The target was a plasmid stabilization system protein from Terriglobia: MKIEFLPRAEGDIIRQFRYYLVEQEAPMTAMRFREAVIESVKHLQPHPPIGSLFPGSIPGLRSWPVKGFEMIRIYYFEAPGCLRVVRVLHGKREVRRILKWEE

The starting binder was a nanobody, numbered here sequentially along its chain rather than by an antibody scheme: QVQLVESGGGLVQAGGSLRLSCAASGFTIGRGIPAWYRQAPGKEREWVAAIASEGGDTKYADSVKGRFTISRDNAKNTVYLQMNSLKPEDTAVYYCYVVSLDKYWGQGTQVTVSA

In silico complex, binder last:
Amino acid sequence: MKIEFLPRAEGDIIRQFRYYLVEQEAPMTAMRFREAVIESVKHLQPHPPIGSLFPGSIPGLRSWPVKGFEMIRIYYFEAPGCLRVVRVLHGKREVRRILKWEE
Amino acid sequence: QVQLVESGGGLVQAGGSLRLSCAASGFTIGRGIPAWYRQAPGKEREWVAAIASEGGDTKYADSVKGRFTISRDNAKNTVYLQMNSLKPEDTAVYYCYVVSLDKYWGQGTQVTVSA
Repeated sequence: MKIEFLPRAEGDIIRQFRYYLVEQEAPMTAMRFREAVIESVKHLQPHPPIGSLFPGSIPGLRSWPVKGFEMIRIYYFEAPGCLRVVRVLHGKREVRRILKWEE
Repeated sequence: QVQLVESGGGLVQAGGSLRLSCAASGFTIGRGIPAWYRQAPGKEREWVAAIASEGGDTKYADSVKGRFTISRDNAKNTVYLQMNSLKPEDTAVYYCYVVSLDKYWGQGTQVTVSA
């Protein structure tokens, strides 16, 4: 099964990495965050339905917490032969507002 | 065949200079955040420098400010670390890191600074 990060998910990861690196002055945390996102997506890869269904405009959208960074969730869906990561977002309220734009 | 390949390490006398290169192949560094980290024997890996934005804002660890310069050449898909006024405490394996979907560490390049 192939993993695809959509452009906005890639941007989310880079933005969060920059936040740790620059705003928090925590470059080792930044590195651990990026590794944790990849590890978490690899954990989903063999069993995509283990993530919680996220109700909204995107059918079949699921979420899964980033290991070690559980305030941040991976939003993804399964497509034929592919797991697509749509967003990587902090906080529930921002998630509902932002994900409506992915339609 | 996604790779980050560090090069340019070696043995140098204190006060000398080295230029490290990190060439990416199989992906484009692009809008990622390139960074250098290093690990000395018996110590934890520590951050050295990063290009924090596409606009080229640079950040440095206090221990290397004024001596090291991080840069990138997008046409060559390559990140550099210019290291000047080297000290024995700069001795370490230096690792390139780029935030991207296909990111991984290279094997590193050894820098040894003799007194």

The site was a mostly helical surface of the target, where nonpolar Phe5, Ile14, Phe17, Leu21, Val22, Pro27 and Met31 lay among charged Glu10, Arg18, Arg34 and Glu35. The nanobody met it with all three CDR loops and with framework Tyr37, Trp47 and Trp105. All structures and outcomes described here are model predictions, and experiments might show something different.

The first design, S100T with K103D in CDR3, ranked worse than its parent, the starting nanobody. The backbone of Ser100 had hydrogen-bonded to the target's Arg34, which Lys103 only grazed. The mutant could not be placed on the target with confidence. Threonine's extra methyl may have crowded the loop, but the two mutations could not be judged separately.

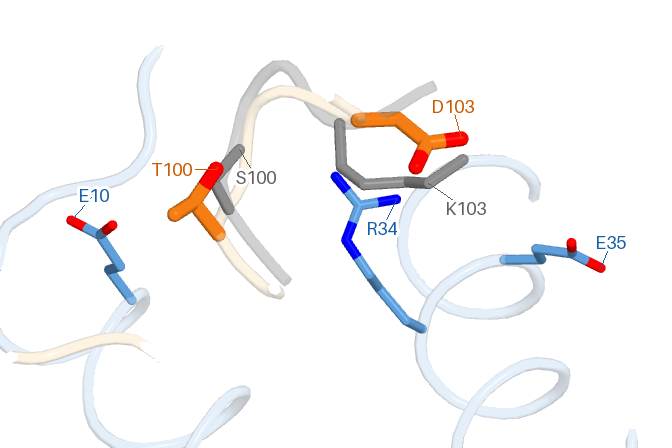
K103D and S100T near the target's Glu10, Arg34 and Glu35, with old side chains gray, new ones orange and target residues blue. Dashes in these pictures mark polar contacts in a single prediction; the text counts only contacts that most of the models share.

G32D and I33G in CDR1 were predicted to diminish binding. Gly32 had only brushed the target's Ile14, whereas Ile33 had rested against Ile14, Phe17 and Arg18. No reliable complex emerged. Glycine removed the side chain covering that patch, and aspartate put a charge beside a nonpolar residue, so either could have been responsible.

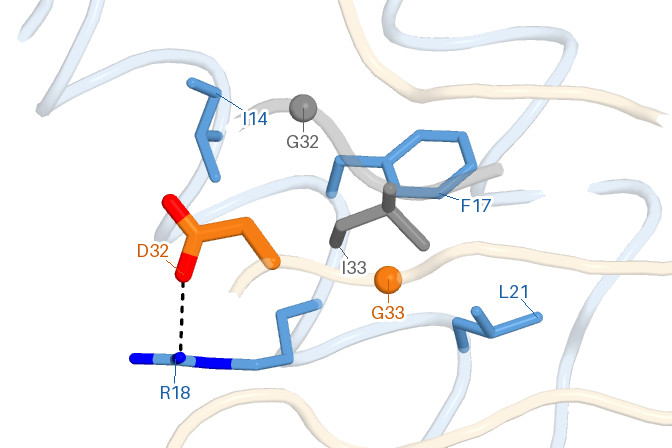
I33G and G32D with the target's Ile14, Phe17, Arg18 and Leu21.

With R31K and K103D, predicted affinity was lower. The binder's Arg31 and Lys103 had been peripheral, just reaching the target's Ile14 and Arg34, respectively. The mutant's position was uncertain, and such faint contacts did not explain the decline.

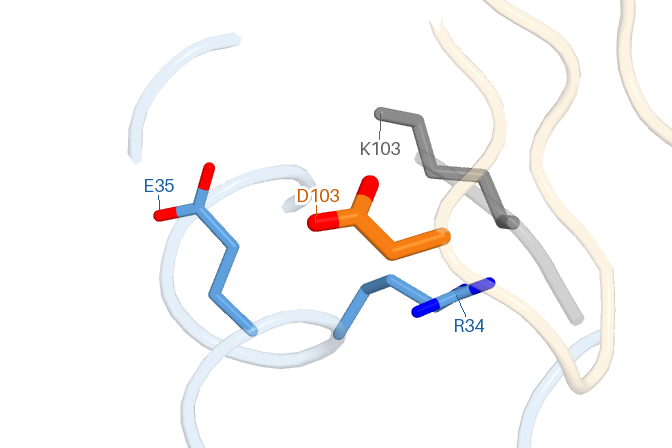
K103D beside the target's Arg34 and Glu35.

A design carrying G32A and K103F was expected to be a weaker binder. Neither old residue had made more than glancing contact, Gly32 with the target's Ile14 and Lys103 with Arg34. Both replacements were more hydrophobic, but no dependable pose was found to show how they fitted.

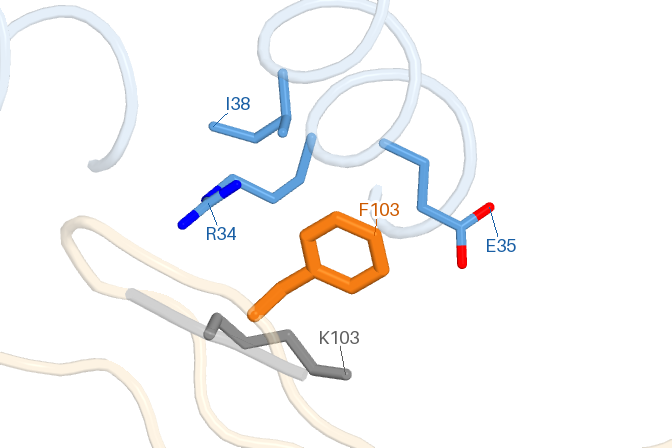
K103F with the target's Arg34, Glu35 and Ile38.

Pairing I33T with S53H in CDR2 was predicted to be harmful. Ser53 had lightly touched the target's Arg18, and the mutant had no well-defined placement. Threonine is branched like isoleucine but smaller and more polar, so it may have covered the target's Ile14 and Phe17 less well, although the histidine could also have contributed.

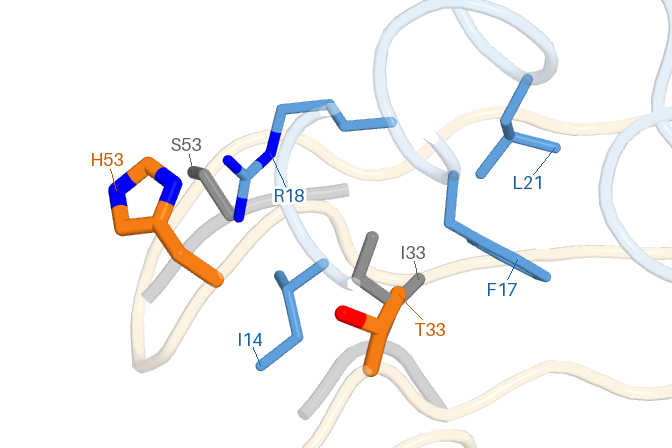
I33T and S53H, laid onto the parent's pose, with the target's Ile14, Phe17, Arg18 and Leu21.

G32Y and A52V together were predicted to boost binding. Where glycine had hardly met the target, Tyr32 lay against Glu10 and Ile14 and hydrogen-bonded to Glu10. Tyrosine suits such a mixed surface, offering a ring for packing and a hydroxyl for a carboxylate. Val52 kept alanine's backbone hydrogen bond to the target's Arg18 and added nonpolar contact with Leu21 and Val22. Both mutations plausibly helped, and this design became the parent.

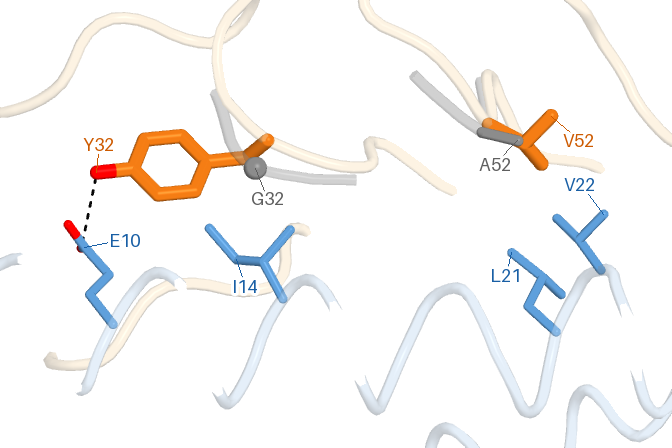
A52V and G32Y with the target's Glu10, Ile14, Leu21 and Val22.

The combination of V99W and S100Q ranked far worse. Val99 had fitted against the target's Ile14 and Phe17, next to the backbone bond from Ser100 to Arg34. The model could no longer settle on a complex. Both side chains had grown, suggesting that this stretch of CDR3 had little spare room.

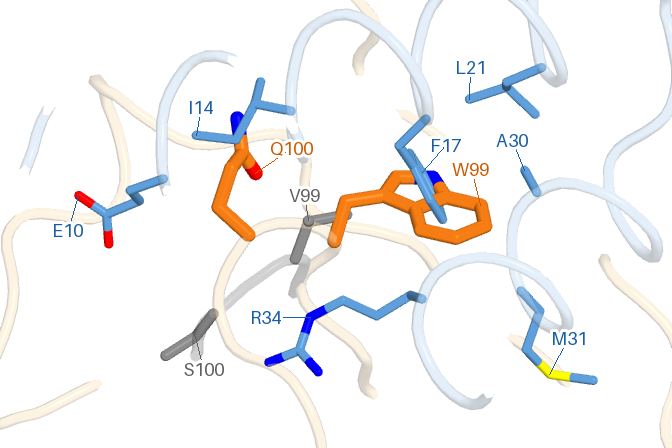
V99W and S100Q, laid onto the parent's pose, near target residues including Ile14, Phe17 and Arg34.

Predicted affinity was also much lower for K59R with K103D. In CDR2, Lys59 had leaned on the target's Val22, while Lys103 had no lasting contact in this parent. The mutant's placement was unreliable, and the old contacts gave no clear reason why.

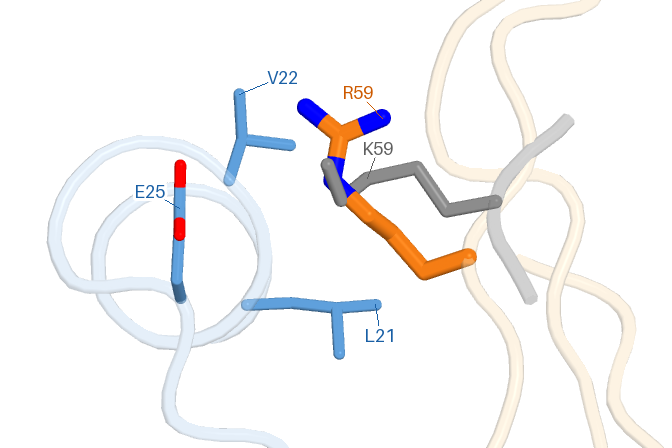
K59R with the target's Leu21, Val22 and Glu25.

L101Y and Y104L were predicted to be harmless, ranking about level with the parent. Leu101 had packed against the target's Phe5 and Glu10, whereas Tyr101 made a backbone hydrogen bond to Arg34. Leu104 gave up tyrosine's contact with the target's Arg34 and Glu35. Meanwhile, framework Arg45 gained contact with the target's Met31 and a salt bridge to Glu35. Gains and losses apparently balanced, and the parent was retained.

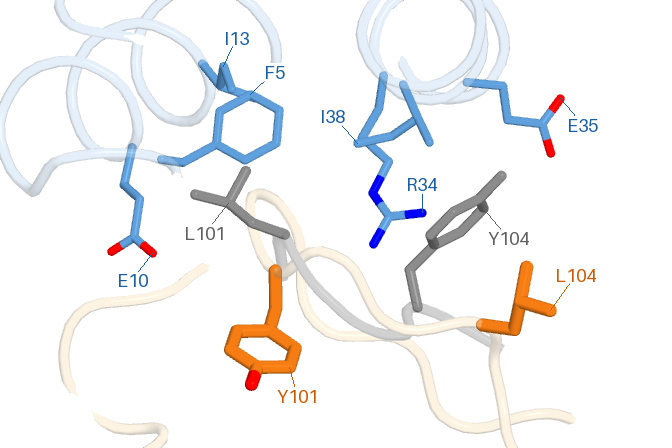
L101Y and Y104L near target residues including Phe5, Glu10, Arg34 and Glu35.

The design with Y97V and S100W was expected to be a much weaker binder, and its pose was unresolved. Tyr97 had covered the target's Phe17 and Met31, a span valine would struggle to match. Tryptophan, in turn, may have been too bulky to let the backbone at position 100 approach the target's Arg34.

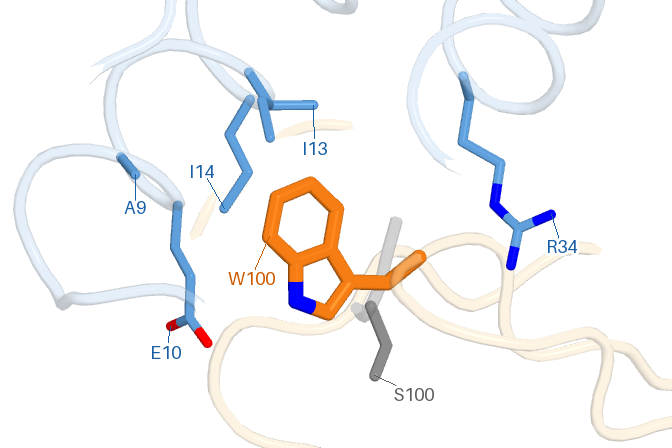
S100W with the target's Ala9, Glu10, Ile13, Ile14 and Arg34.

When K59R was combined with L101T, predicted affinity was higher. Thr101 preserved leucine's packing on the target's Phe5 and Glu10 and added a hydrogen bond to Glu10, as suits a side chain bearing both a methyl and a hydroxyl. Arg59 made less contact with the target's Val22 than lysine had. Threonine therefore seemed the likelier source of the gain, though it was not tested alone. Both mutations were carried forward.

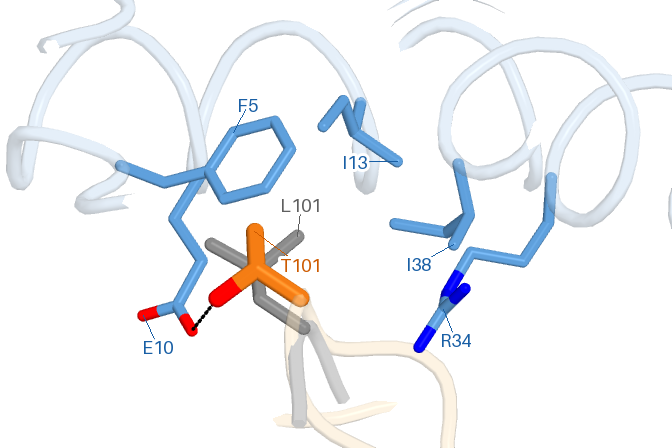
L101T with the target's Phe5, Glu10, Ile13, Arg34 and Ile38.

Y32W with Y97T was predicted to diminish binding sharply. Tyr32 had bonded to the target's Glu10 and packed on Ile14, and Tyr97 had rested on Phe17. No trustworthy complex was obtained. Tryptophan lacks the hydroxyl and threonine lacks the ring, so both contacts may have suffered.

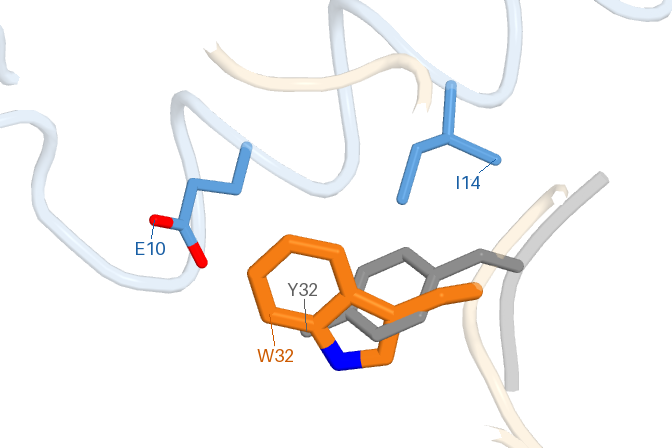
Y32W with the target's Glu10 and Ile14.

Y97S and S100D ranked far below the parent, again without a clear pose. Serine could hardly replace an aromatic ring against the target's Phe17. Aspartate might seem a match for the target's Arg34, but the existing bond came from the binder's backbone, and the new charge may have been repelled by the target's nearby Glu10.

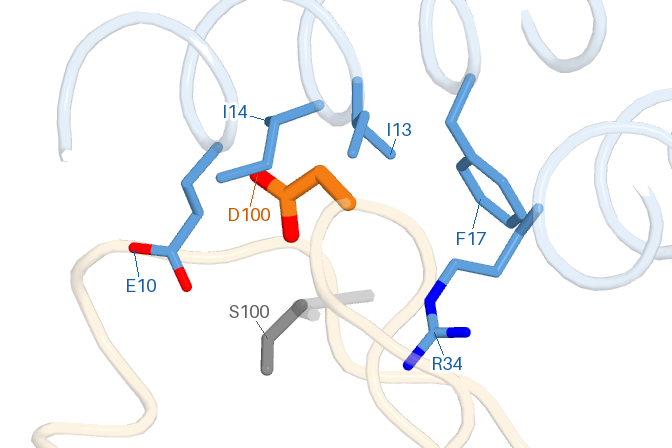
S100D, laid onto the parent's pose, with the target's Glu10, Ile13, Ile14, Phe17 and Arg34.

The mutations R59V and D102L were predicted to be harmful. Val59 packed on the target's Leu21 in place of arginine's light touch on Val22, and Leu102, like aspartate, only skimmed Arg34. The binder's Lys103 even gained a salt bridge to the target's Glu35. These contacts did not account for the result, and the parent was kept.

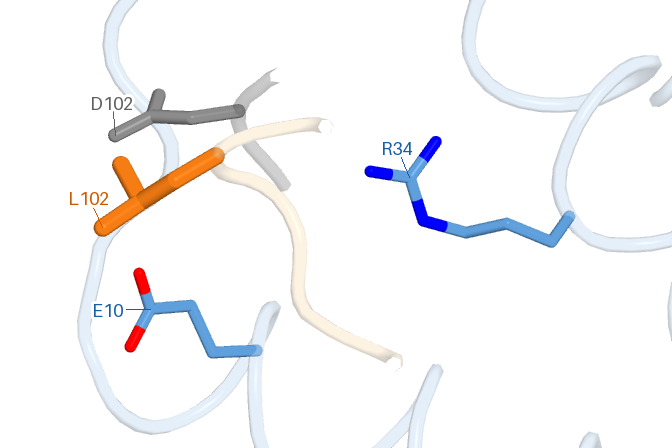
D102L with the target's Glu10 and Arg34.

P34M with K103D was expected to give a stronger binder. Asp103 turned lysine's marginal contact with the target's Arg34 into a salt bridge, though it also sat near the like-charged Glu35. Neither proline nor methionine at binder position 34 touched the target steadily, yet other contacts shifted. The binder's Trp47 moved from Leu21 to Met31, Ala50 met Leu21, Asp57 met Val22, and Val52 lost both its bond to Arg18 and its packing on Leu21.

Since K103D had appeared in three poorer designs, its value probably depended on its surroundings, perhaps including a CDR1 reshaped by the loss of proline. This design became the parent.

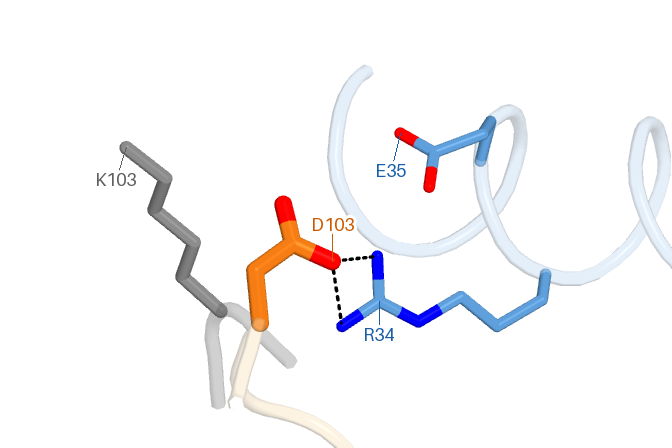
K103D next to the target's Arg34 and Glu35.

For S53R with V99D, predicted affinity was far lower, and the complex was poorly defined. Ser53 had held no stable contact, but Val99 had pressed against the target's Phe17. Burying a carboxylate there would be costly, and arginine at position 53 may also have been repelled by the target's Arg18.

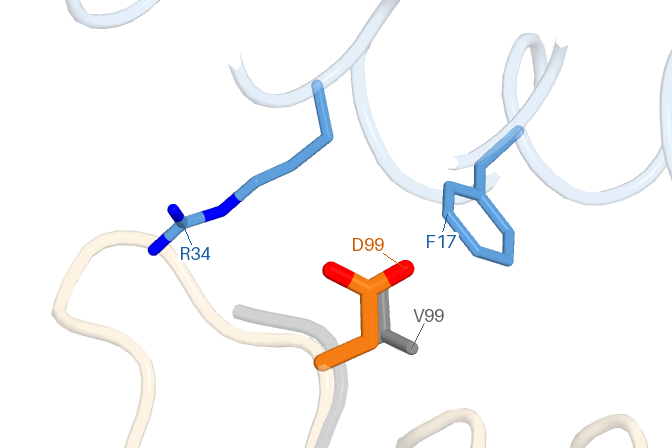
V99D, laid onto the parent's pose, with the target's Phe17 and Arg34.

I33W and D57S were predicted to be very harmful. Ile33 had still nestled among the target's Ile14, Phe17 and Arg18, and Asp57 had touched Val22. No convincing pose remained. Alongside the glycine and threonine designs, this suggested that position 33 needed a close fit in size as well as nonpolar character, though each had carried a second mutation.

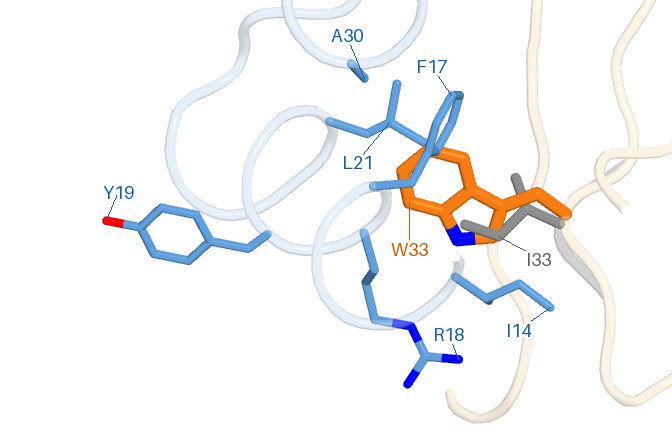
I33W, laid onto the parent's pose, near target residues including Ile14, Phe17, Arg18 and Leu21.

S53Y and D102H were predicted to be helpful. Unlike serine, Tyr53 reached the target's Ile14 and Arg18, and an aromatic ring can pack well on both an aliphatic side chain and an arginine. Its reach and lack of charge may have set it apart from the histidine and arginine tried earlier. His102 kept the backbone hydrogen bond that Asp102 had made to the target's Arg34, so the visible gain lay with the tyrosine, although neither mutation was isolated. Both were kept.

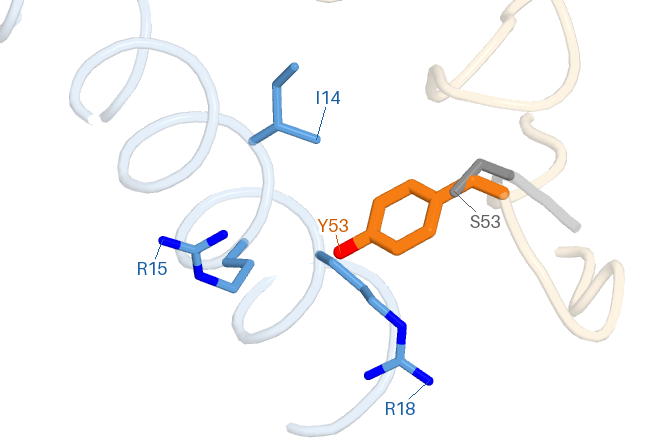
S53Y with the target's Ile14, Arg15 and Arg18.

That design was the best overall, ranking far better than the start and having a confidently predicted interface. It carried G32Y, P34M, A52V, S53Y, K59R, L101T, D102H and K103D: QVQLVESGGGLVQAGGSLRLSCAASGFTIGRYIMAWYRQAPGKEREWVAAIVYEGGDTRYADSVKGRFTISRDNAKNTVYLQMNSLKPEDTAVYYCYVVSTHDYWGQGTQVTVSA

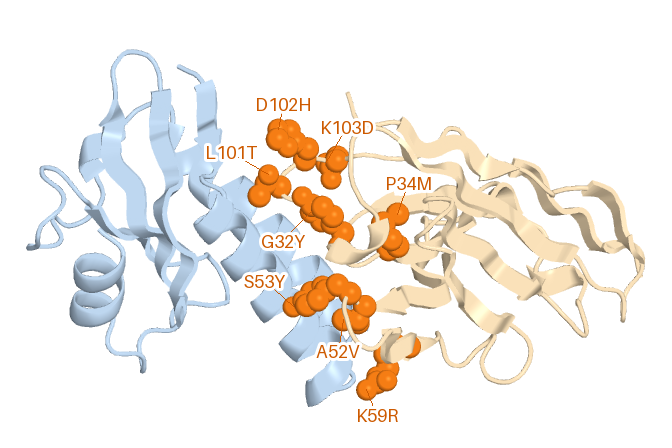
The final complex, with the target pale blue, the binder pale orange and side chains that differ from the start shown as orange spheres.

The predictions favored closely fitted nonpolar side chains at the center of this site, with the binder's Ile33 on the target's Ile14, Phe17 and Arg18, and Val99 on Phe17. Around them, tyrosines at positions 32 and 53 extended the cover of Ile14. Framework Tyr37 and Trp47 met the target's Met31, while in CDR2, Ala50, Asp57 and Arg59 lined the Leu21 and Val22 patch, with Arg59 also bonding to the backbone of Val22.

At the charged edges, the predictions favored specific polar partners. The target's Glu10 was matched by hydroxyl-bearing Tyr32 and Thr101, and its Arg18 by a salt bridge from Asp57. Its Arg34 took backbone bonds from Ser100 and His102 and a salt bridge from Asp103, a residue that appeared in a better design only alongside Met34.

The changes to avoid, judged from paired mutations, were shrinking or enlarging Ile33, putting bulk or charge at position 99, replacing the small Ser100 with a larger residue, and trading Tyr97 for a small one, even though Tyr97 was not among the final contacts. The predicted gains came from leaving that core intact and adding packing and hydrogen bonds around it.